# Mutating an antibody Fv against a bacterial DUF1569 domain-containing protein

The target, a DUF1569 domain-containing protein: MSKLILKNLDEALAELDKIAAKHNVQTVNWSAYRIFQHCAQTIAYSMTGYPAQKPKWLQWTIGKLAIFKFLRQGYMSHDLAAPVPGSPALQTEGTTAEGIALLRETIQQFKAFEKPLQPHLFFGTLSKQEYDQYFAMHLADHLSEVKY

The starting Fv, numbered sequentially along each chain: VH: QVQLQQSDAELVKPGASVKISCKASGYLLDPLPMHWAKQKPEQGLEWIGYIMPYDGDTKYNEKFKGKATLTADKSSSTAYMQLNSLTSEDSAVYFCKRGLLIHWGQGTTLTVSS VL: DIQMTQSPASLSVSVGETVTITCRASENIKNNLAWYQQKQGKSPQLLVYAASLFMDGVPSRFSGSGSGTQYSLKINSLQSEDFGSYYCQHTYSPPYTFGGGTRLEIK

Structure prediction before any mutation:
């Protein structure tokens, strides 16, 4: 009933640990594996570059307003069935444990990443702290379709 | 299903170089590095390093700097490890892994013999 | 670099016995520890990540525990398929070192 709030990736990791301890994880649309793969993909693109970018004028206007709103309120809402534009199709086969391990490892890689981050496809340039908060909110929104 | 196929076993002379390949299939995400590990019966497993396939960035265990060189060809989904100036101490089974934890290749046995 | 000290190096036991394998890290690794099982001639297989979280299909007779620098893998009521080698690895920071391994053999 209450909305899940994850302030940062450390809280995201703790929540993934709770899910990993469960034996009966249920989802509404995407499998848990697919959700976690999608979240990992989103994080990875901050390091390697998103396949498609919205025009800079859109990023500088609507994009910045959207991310500023999400960062202030501490949660986001988005189309939970939308893949990352231009990305390869997600794998459909995998277990919940494999998905959690993938996402956990990707989060750790992001935390250790010291090179300049790539701009978000819609929000444009984000700091590492802004990305950290965004990824946590993004995962939290997807977890609205995961019962555990 | 992710699968990692490594190149065949190698028998080489001391002083030579060898290049071991690791081809990934069934893996659509590229967020994870390709890791490499060495296994000798007496010494167990040693982490060699990783390469990020997308941009070619690498991190090495200090013990293997200068011995191992990691490269990747993203278009073929193949990572490579070159081992130089081979000695009998380099005789081992070498594994690639996609990501730190889950997906191991089948191993490539390297035998350095005079 | 973080060193992993794994014990025992080998253990000869019978089916049905309970075994405990330990790993000690030279620094706090904050539960970033993996356990692998390796059958002869095969690649290692992940059993446990984050010290106590299990991959799917791992039997309930396995348990992982520990924190800080001390970690253990326990196998209750050993089965014939549990024989092989076991390795810990920290996943905290590079270099990601392994423990020395434990060979679990039929008595």
């Amino acid at each position: 009933m209450s909305k899940l709030i994850l302030k940062n990736l450390d809280e995201a990791l703790a929540e993934l640990d709770k899910i990993a301890a469960k034996h009966n994880v249920q989802t509404v649309n995407w499998s848990a594996y697919r959700i976690f793969q999608h979240c990992a993909q989103t994080i990875a693109y901050s390091m390697t570059g998103y396949p498609a970018q919205k025009p800079k004028w859109l990023q500088w206007t609507i994009g910045k307003l959207a991310i500023f709103k999400f960062l202030r309120q501490g949660y986001m809402s988005h189309d939970l069935a939308a893949p990352v534009p231009g990305s390869p199709a997600l794998q459909t086969e995998g277990t919940t444990a494999e998905g959690i391990a993938l996402l956990r490892e990707t989060i750790q890689q992001f935390k250790a990443f010291e090179k300049p981050l790539q701009p978000h496809l819609f929000f444009g340039t984000l700091s590492k702290q802004e990305y950290d908060q965004y990824f946590a909110m993004h995962l939290a929104d997807h977890l609205s379709e995961v019962k555990y | 299903q992710v699968q990692l196929q490594q190149s065949d076993a190698e028998l080489v002379k001391p002083g030579a170089s060898v290049k071991i390949s690791c081809k990934a299939s069934g893996y659509l995400l590229d967020p994870l590095p390709m890791h490499w590990a060495k296994q000798k019966p007496e010494q167990g497993l040693e982490w060699i390093g990783y390469i990020m396939p997308y941009d070619g960035d690498t991190k090495y265990n200090e013990k293997f700097k200068g011995k191992a060189t990691l490269t990747a060809d993203k278009s073929s989904s193949t990572a490579y490890m070159q081992l130089n100036s081979l000695t009998s101490e380099d005789s081992a089974v070498y594994f690639c892994k996609r990501g730190l934890l889950i997906h191991w290749g089948q191993g490539t046995t390297l035998t350095v013999s005079s | 670099d973080i060193q992993m000290t794994q014990s025992p190096a080998s253990l000869s036991v019978s089916v049905g016995e309970t075994v405990t394998i330990t790993c000690r890290a030279s620094e706090n690794i904050k539960n970033n520890l993996a356990w692998y099982q390796q059958k002869q001639g095969k690649s290692p297989q992940l059993l446990v990540y984050a010290a106590s979280l299990f991959m799917d299909g791992v039997p309930s007779r396995f348990s992982g525990s520990g924190s800080g620098t001390q970690y253990s893998l326990k196998i209750n009521s050993l089965q014939s398929e549990d024989f092989g080698s076991y390795y810990c690895q920290h996943t905290y920071s590079p270099p990601y070192t392994f423990g020395g391994g434990t060979r679990l053999e039929i008595k």

All structures and effects on binding described here are computed by a structure prediction model, and none is measured at the bench.

## Heavy CDR-H1 and its neighbours

Variant 1 combines heavy D30E with heavy I102L and is predicted to stabilize the complex relative to the starting design. In CDR-H1, D30 has no lasting contact with the target, while the longer E30 just reaches target T48. In CDR-H3, I102 lies against target E98 and A101, and L102 keeps close contact only with A101. Heavy Y27 also settles against target Q37. These small shifts do not clearly explain the gain, and neither mutation can be credited alone. Both carry forward in the running best.

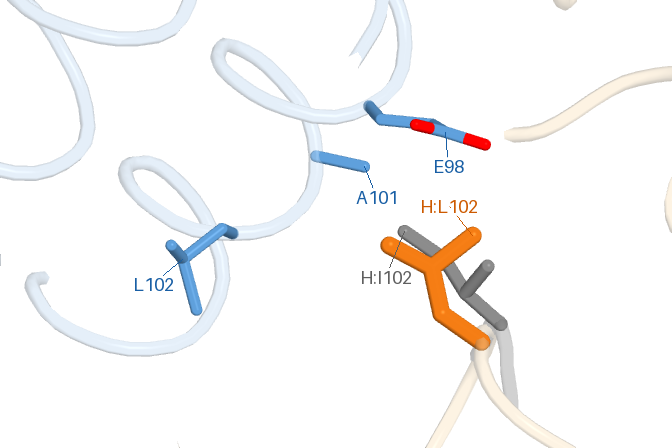
Heavy I102L beside target E98, A101 and L102, with the old side chain in gray, the new one in orange and target residues in blue. These views use one predicted model apiece and draw its polar contacts as dashes; the text goes by what most predictions agree on, which may be fewer bonds.

Variant 2, heavy P31I, is predicted to stabilize the complex further. P31 rests on the helical target residues A44, M47 and T48. Isoleucine keeps A44 and M47 and trades T48 for target Q109, to which its backbone also forms a hydrogen bond. Proline has no backbone NH and restricts the loop's shape, so removing it plausibly makes this bond possible. Heavy L32 gains contact with target L102, while heavy Y27 leaves target Q37. This variant becomes the running best.

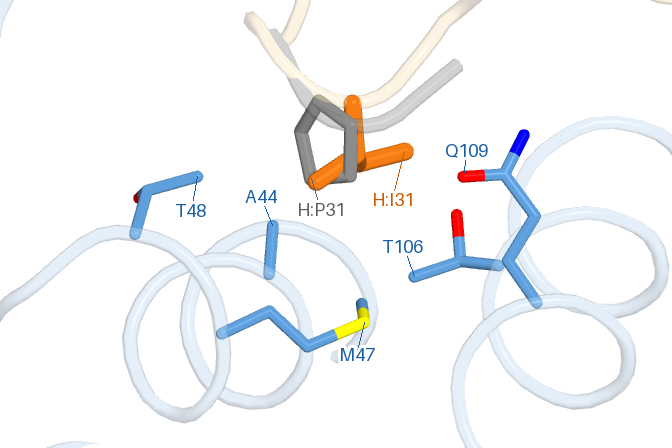
Heavy P31I with target A44, M47, T48, T106 and Q109.

Heavy Y27A and heavy I31P make up variant 3, which is predicted to destabilize the complex strongly. Y27 hydrogen-bonds to target Q41 and lies against the target loop residues P88 and Q91, but alanine retains only Q91. The restored proline touches target A44 while losing M47 and Q109, backbone bond included. Heavy L29 also leaves target A40 and L102. Undoing the previous gain likely accounts for part of the cost, and removing the aromatic ring may add to it. Variant 2 remains the running best.

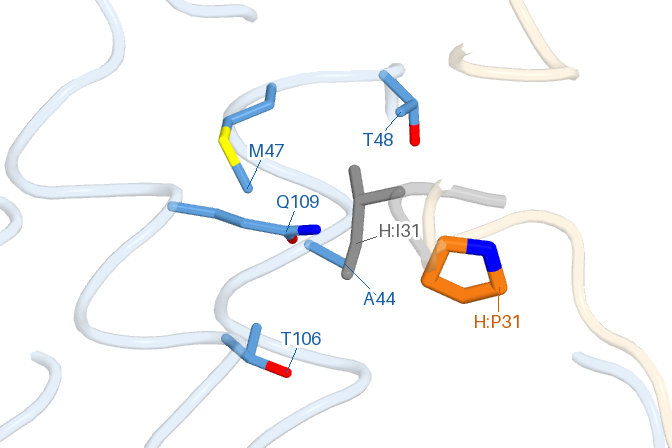
Heavy I31P with target A44, M47, T48, T106 and Q109.

## The heavy CDR-H1 and CDR-H3 loops

For variant 4, with heavy Y27F, L29M and G99N, the prediction is a large destabilization. F27 lacks the hydroxyl of tyrosine, loses the hydrogen bond to target Q41 and only grazes Q91. L29 nestles among target A40, Q41 and L102, whereas the more flexible M29 finds no stable partner. In CDR-H3, N99 meets target E105 more fully than glycine does, but heavy I31 loses its backbone bond to target Q109. The loosening of CDR-H1 seems the likeliest cause, and none of the mutations is kept.

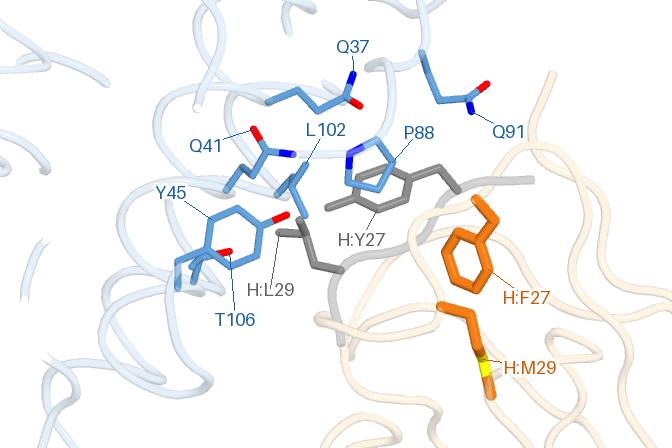
Heavy Y27F and L29M with target Q37, Q41, Y45, P88, Q91, L102 and T106.

Variant 5 pairs heavy G99F with heavy L102V and is expected to destabilize the complex sharply. F99 presses against target E105, which glycine only skims, and the shorter V102 loses leucine's light touch on target E98 and A101. Farther off, heavy Q1 loses its backbone bond to target Q91, heavy Y27 leaves target P88, and heavy L29 leaves target Q41. Both replacements of G99 add contact with E105 yet belong to poorer designs. The loop may need glycine's small size or flexibility, although neither replacement is tested alone. The running best is unchanged.

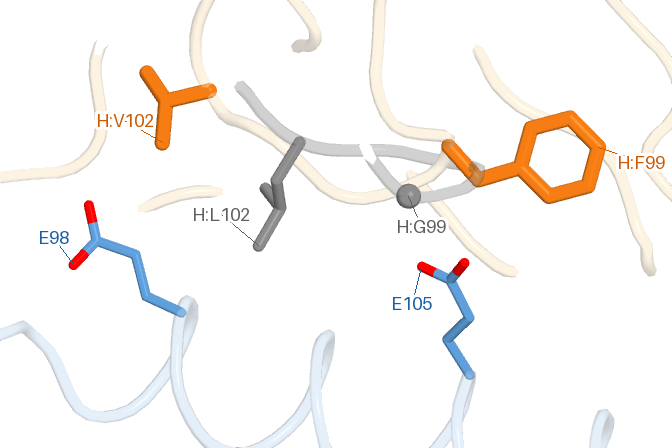
Heavy G99F and L102V with target E98 and E105, the old binder laid onto the new pose.

## The target loop from P88 to T95 and the heavy CDR-H2 edge

Heavy Y27R with light D56G, variant 6, is predicted to destabilize the complex substantially. R27 keeps contact with target Q91 but replaces neither the bond to Q41 nor the contact with P88. In CDR-L2, D56 hydrogen-bonds to target T95 and to the backbone of target A97. Glycine has no side chain to make these bonds and merely brushes A97. Polar anchors are thus lost on both chains, so the cost cannot be assigned to either. Both mutations are dropped.

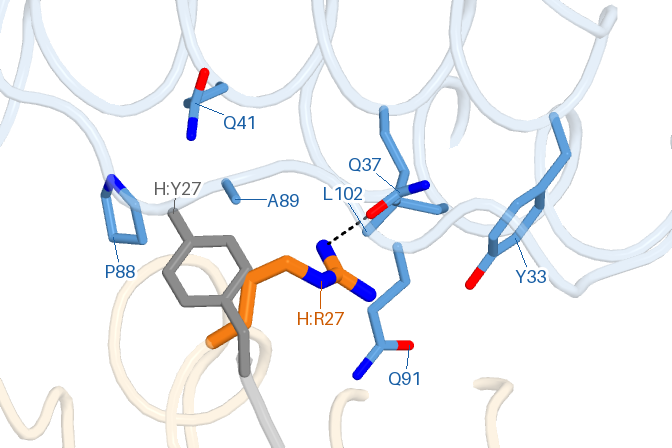
Heavy Y27R with target Y33, Q37, Q41, P88, A89, Q91 and L102.

Variant 7 carries heavy Y27K, Y54F and D55N, and its computed effect is a strong destabilization. K27 only grazes target Q91, and heavy L29 loses target A40, Q41 and L102. In CDR-H2, F54 rests on target T48 as tyrosine does, so that contact needs no hydroxyl. Neutral N55 gives up the salt bridge between D55 and target K115. The lost charge pair and the loosened CDR-H1 probably both matter. Variant 2 stays the running best.

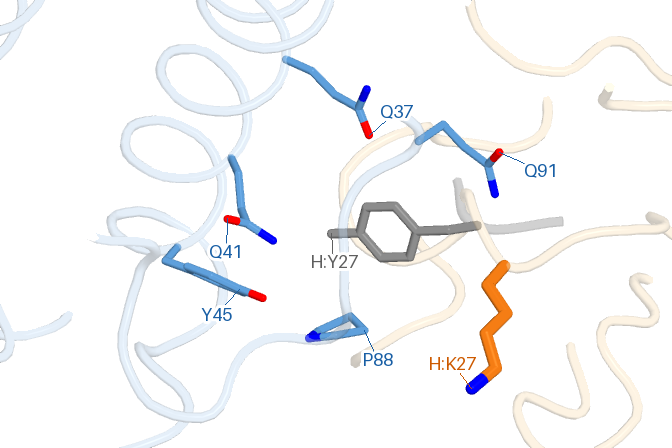
Heavy Y27K with target Q37, Q41, Y45, P88 and Q91.

## Light CDR-L2 and the helix starting at target T96

On its own, light D56E in variant 8 is predicted to destabilize the complex. Glutamate preserves the hydrogen bonds to target T95 and the A97 backbone and adds contact with A97, while heavy I31 loses target M47. The local contacts do not explain the decline. An acidic side chain suits the exposed backbone NH groups at the start of a helix, and the shorter aspartate may simply fit there with less strain. D56 is retained.

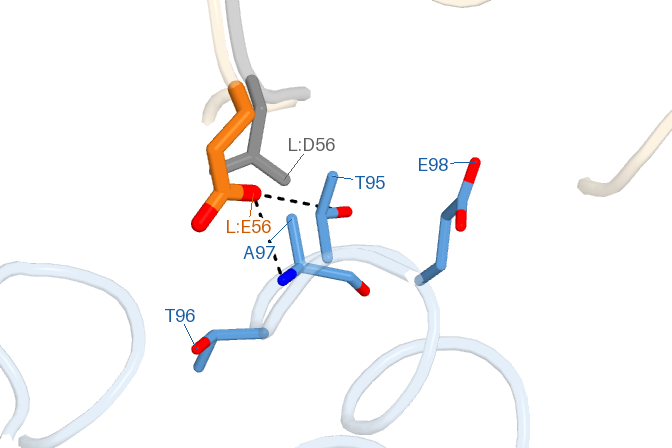
Light D56E with target T95, T96, A97 and E98.

Variant 9 brings together heavy P33I, light Y49L and light F54Y, with a large predicted destabilization. The framework residue Y49 spans target I100, A101 and R104, while leucine covers only A101. I33 makes fuller contact with target Q109 than proline does, and light residue 54 only skims target A97 with either ring. The binder shifts on the target: light L53 gains target A97 and I100, but heavy Y27 loses target Q41 and P88. Losing the broad tyrosine surface may drive this shift, though a change in CDR-H1 shape could too. Nothing carries forward.

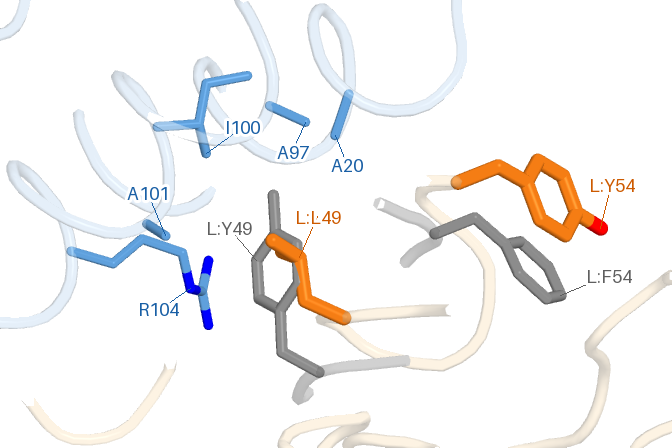
Light Y49L and F54Y with target A20, A97, I100, A101 and R104.

## Around target E105, Q108 and Q109

In variant 10, heavy L101T and light F54L are predicted to destabilize the complex. Heavy L101 lightly touches target A101 and E105, whereas threonine hydrogen-bonds to E105 through both backbone and side chain. Light L54 stays as marginal to target A97 as phenylalanine is. Meanwhile, heavy Y27 loses its bond to target Q41, and heavy L29 leaves target A40 and Q41. The new bonds apparently do not offset these losses, and variant 2 remains the running best.

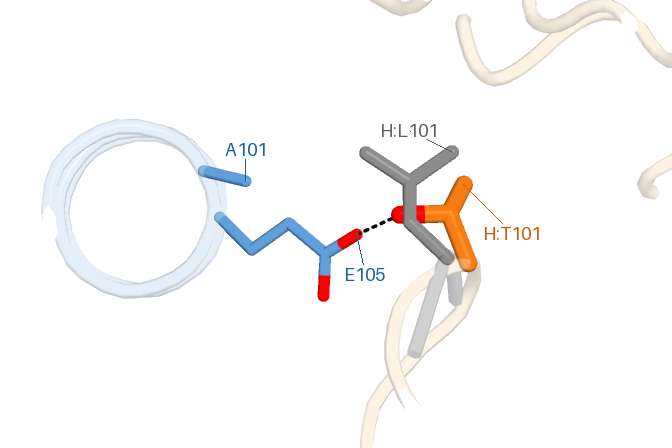
Heavy L101T with target A101 and E105.

Variant 11 combines heavy L29P, heavy I31A and light N32Y, and is predicted to stabilize the complex. P29 keeps leucine's contacts with target A40, Q41 and L102, and may stiffen the loop. A31 loses target M47 but retains A44 and the backbone bond to Q109, suggesting that a large side chain is unnecessary here. In CDR-L1, Y32 lies against target Q108 instead of hydrogen-bonding to it as asparagine does. The backbones of light T91 and Y92 in CDR-L3 now bond to Q108, and heavy L100 moves closer against target E105. The gain belongs to the mutations as a set, and all enter the new running best.

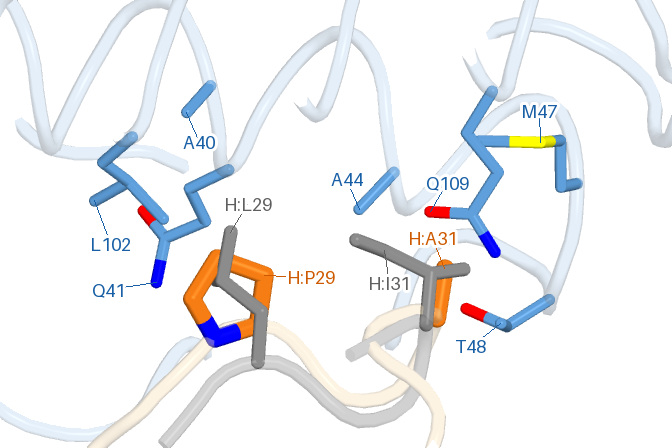
Heavy I31A and L29P with target A40, Q41, A44, M47, T48, L102 and Q109.

## Heavy CDR-H3 against target E98 to E105

Heavy L102F alone, variant 12, is predicted to destabilize the complex relative to variant 11. Leucine now rests on target E98, and phenylalanine adds A101, but light Y92 loses its backbone bond to target Q108. The larger ring may nudge the Fv enough to disturb that distant bond. Leucine is kept.

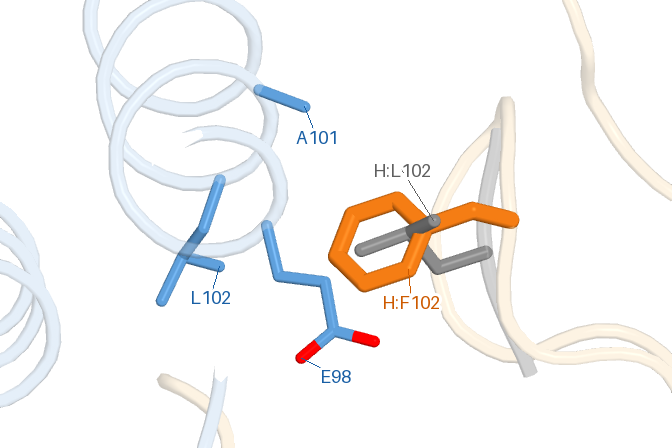
Heavy L102F with target E98, A101 and L102.

Variant 13, heavy L100N with heavy L101V, is predicted to leave stability about the same. N100 preserves both the contact and the backbone bond with target E105, consistent with a role that depends little on the side chain. V101, like leucine, stays at the fringe of E105. Elsewhere, heavy A31 gains target M47 but loses its bond to Q109, and heavy P29 leaves target A40. Variant 11 stays the running best.

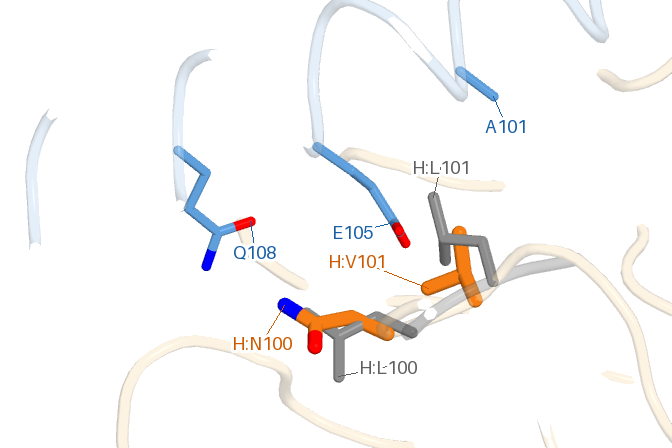
Heavy L100N and L101V with target A101, E105 and Q108.

With heavy L102A and light D56M, variant 14 is predicted to destabilize the complex greatly. Alanine no longer reaches target E98. Methionine still touches target T95 but loses aspartate's hydrogen bonds to T95 and the A97 backbone. Heavy Q1 also loses its bond to target Q91. Both mutations plausibly contribute, and neither is kept.

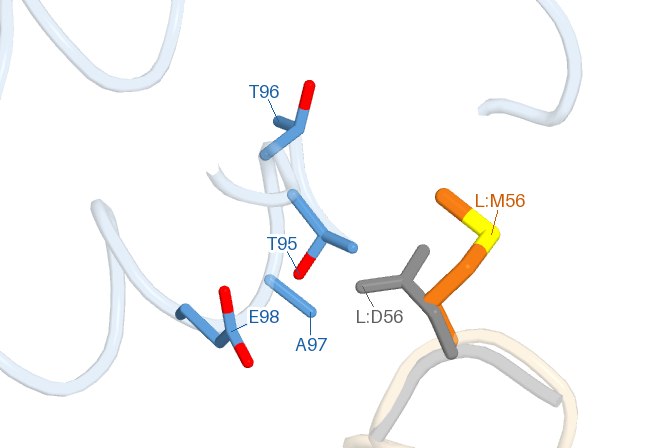
Light D56M with target T95, T96, A97 and E98.

## What the target asks of a binder

The best design overall is variant 11, carrying heavy L29P, D30E, P31A and I102L with light N32Y. Its interface is modelled with confidence, and its predicted complex is much more stable than the starting one.

Its sequence: VH: QVQLQQSDAELVKPGASVKISCKASGYLPEALPMHWAKQKPEQGLEWIGYIMPYDGDTKYNEKFKGKATLTADKSSSTAYMQLNSLTSEDSAVYFCKRGLLLHWGQGTTLTVSS VL: DIQMTQSPASLSVSVGETVTITCRASENIKNYLAWYQQKQGKSPQLLVYAASLFMDGVPSRFSGSGSGTQYSLKINSLQSEDFGSYYCQHTYSPPYTFGGGTRLEIK

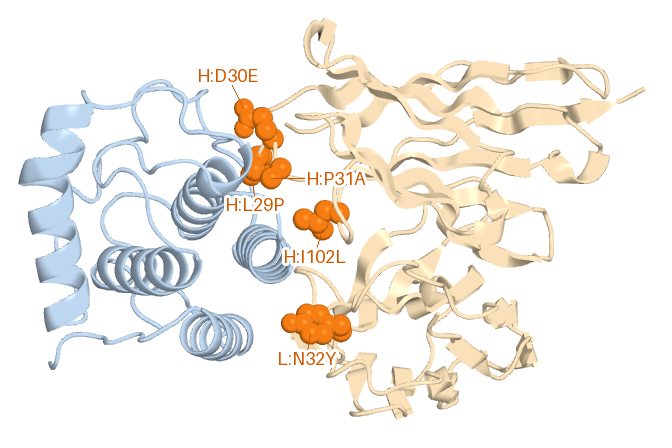
The whole final complex, with the target in pale blue, the binder in pale orange and the side chains that differ from the start as orange spheres.

On the heavy chain, the predictions favor tyrosine at 27, bonding to target Q41 and covering the P88 loop. Every design that replaces it fares much worse, though always with other mutations present. Position 29 suits proline or leucine against target A40, Q41 and L102. Position 31 suits alanine or isoleucine, whose backbones can bond to target Q109. Heavy D55 and D57 supply negative charge for target K115, and the backbone at heavy 100 holds target E105. Glycine at heavy 99 and a medium aliphatic side chain at heavy 102 appear safest.

On the light chain, the predictions favor aspartate at 56 for target T95 and the A97 backbone, and tyrosine at 49 across target I100, A101 and R104. The best design also places light Y32 against target Q108, with the CDR-L3 backbone supplying hydrogen bonds.

The predictions argue against proline at heavy 31, phenylalanine at heavy 102 and even the conservative glutamate at light 56. They also caution against judging a mutation by its own new contacts, since these often come with losses elsewhere in the interface.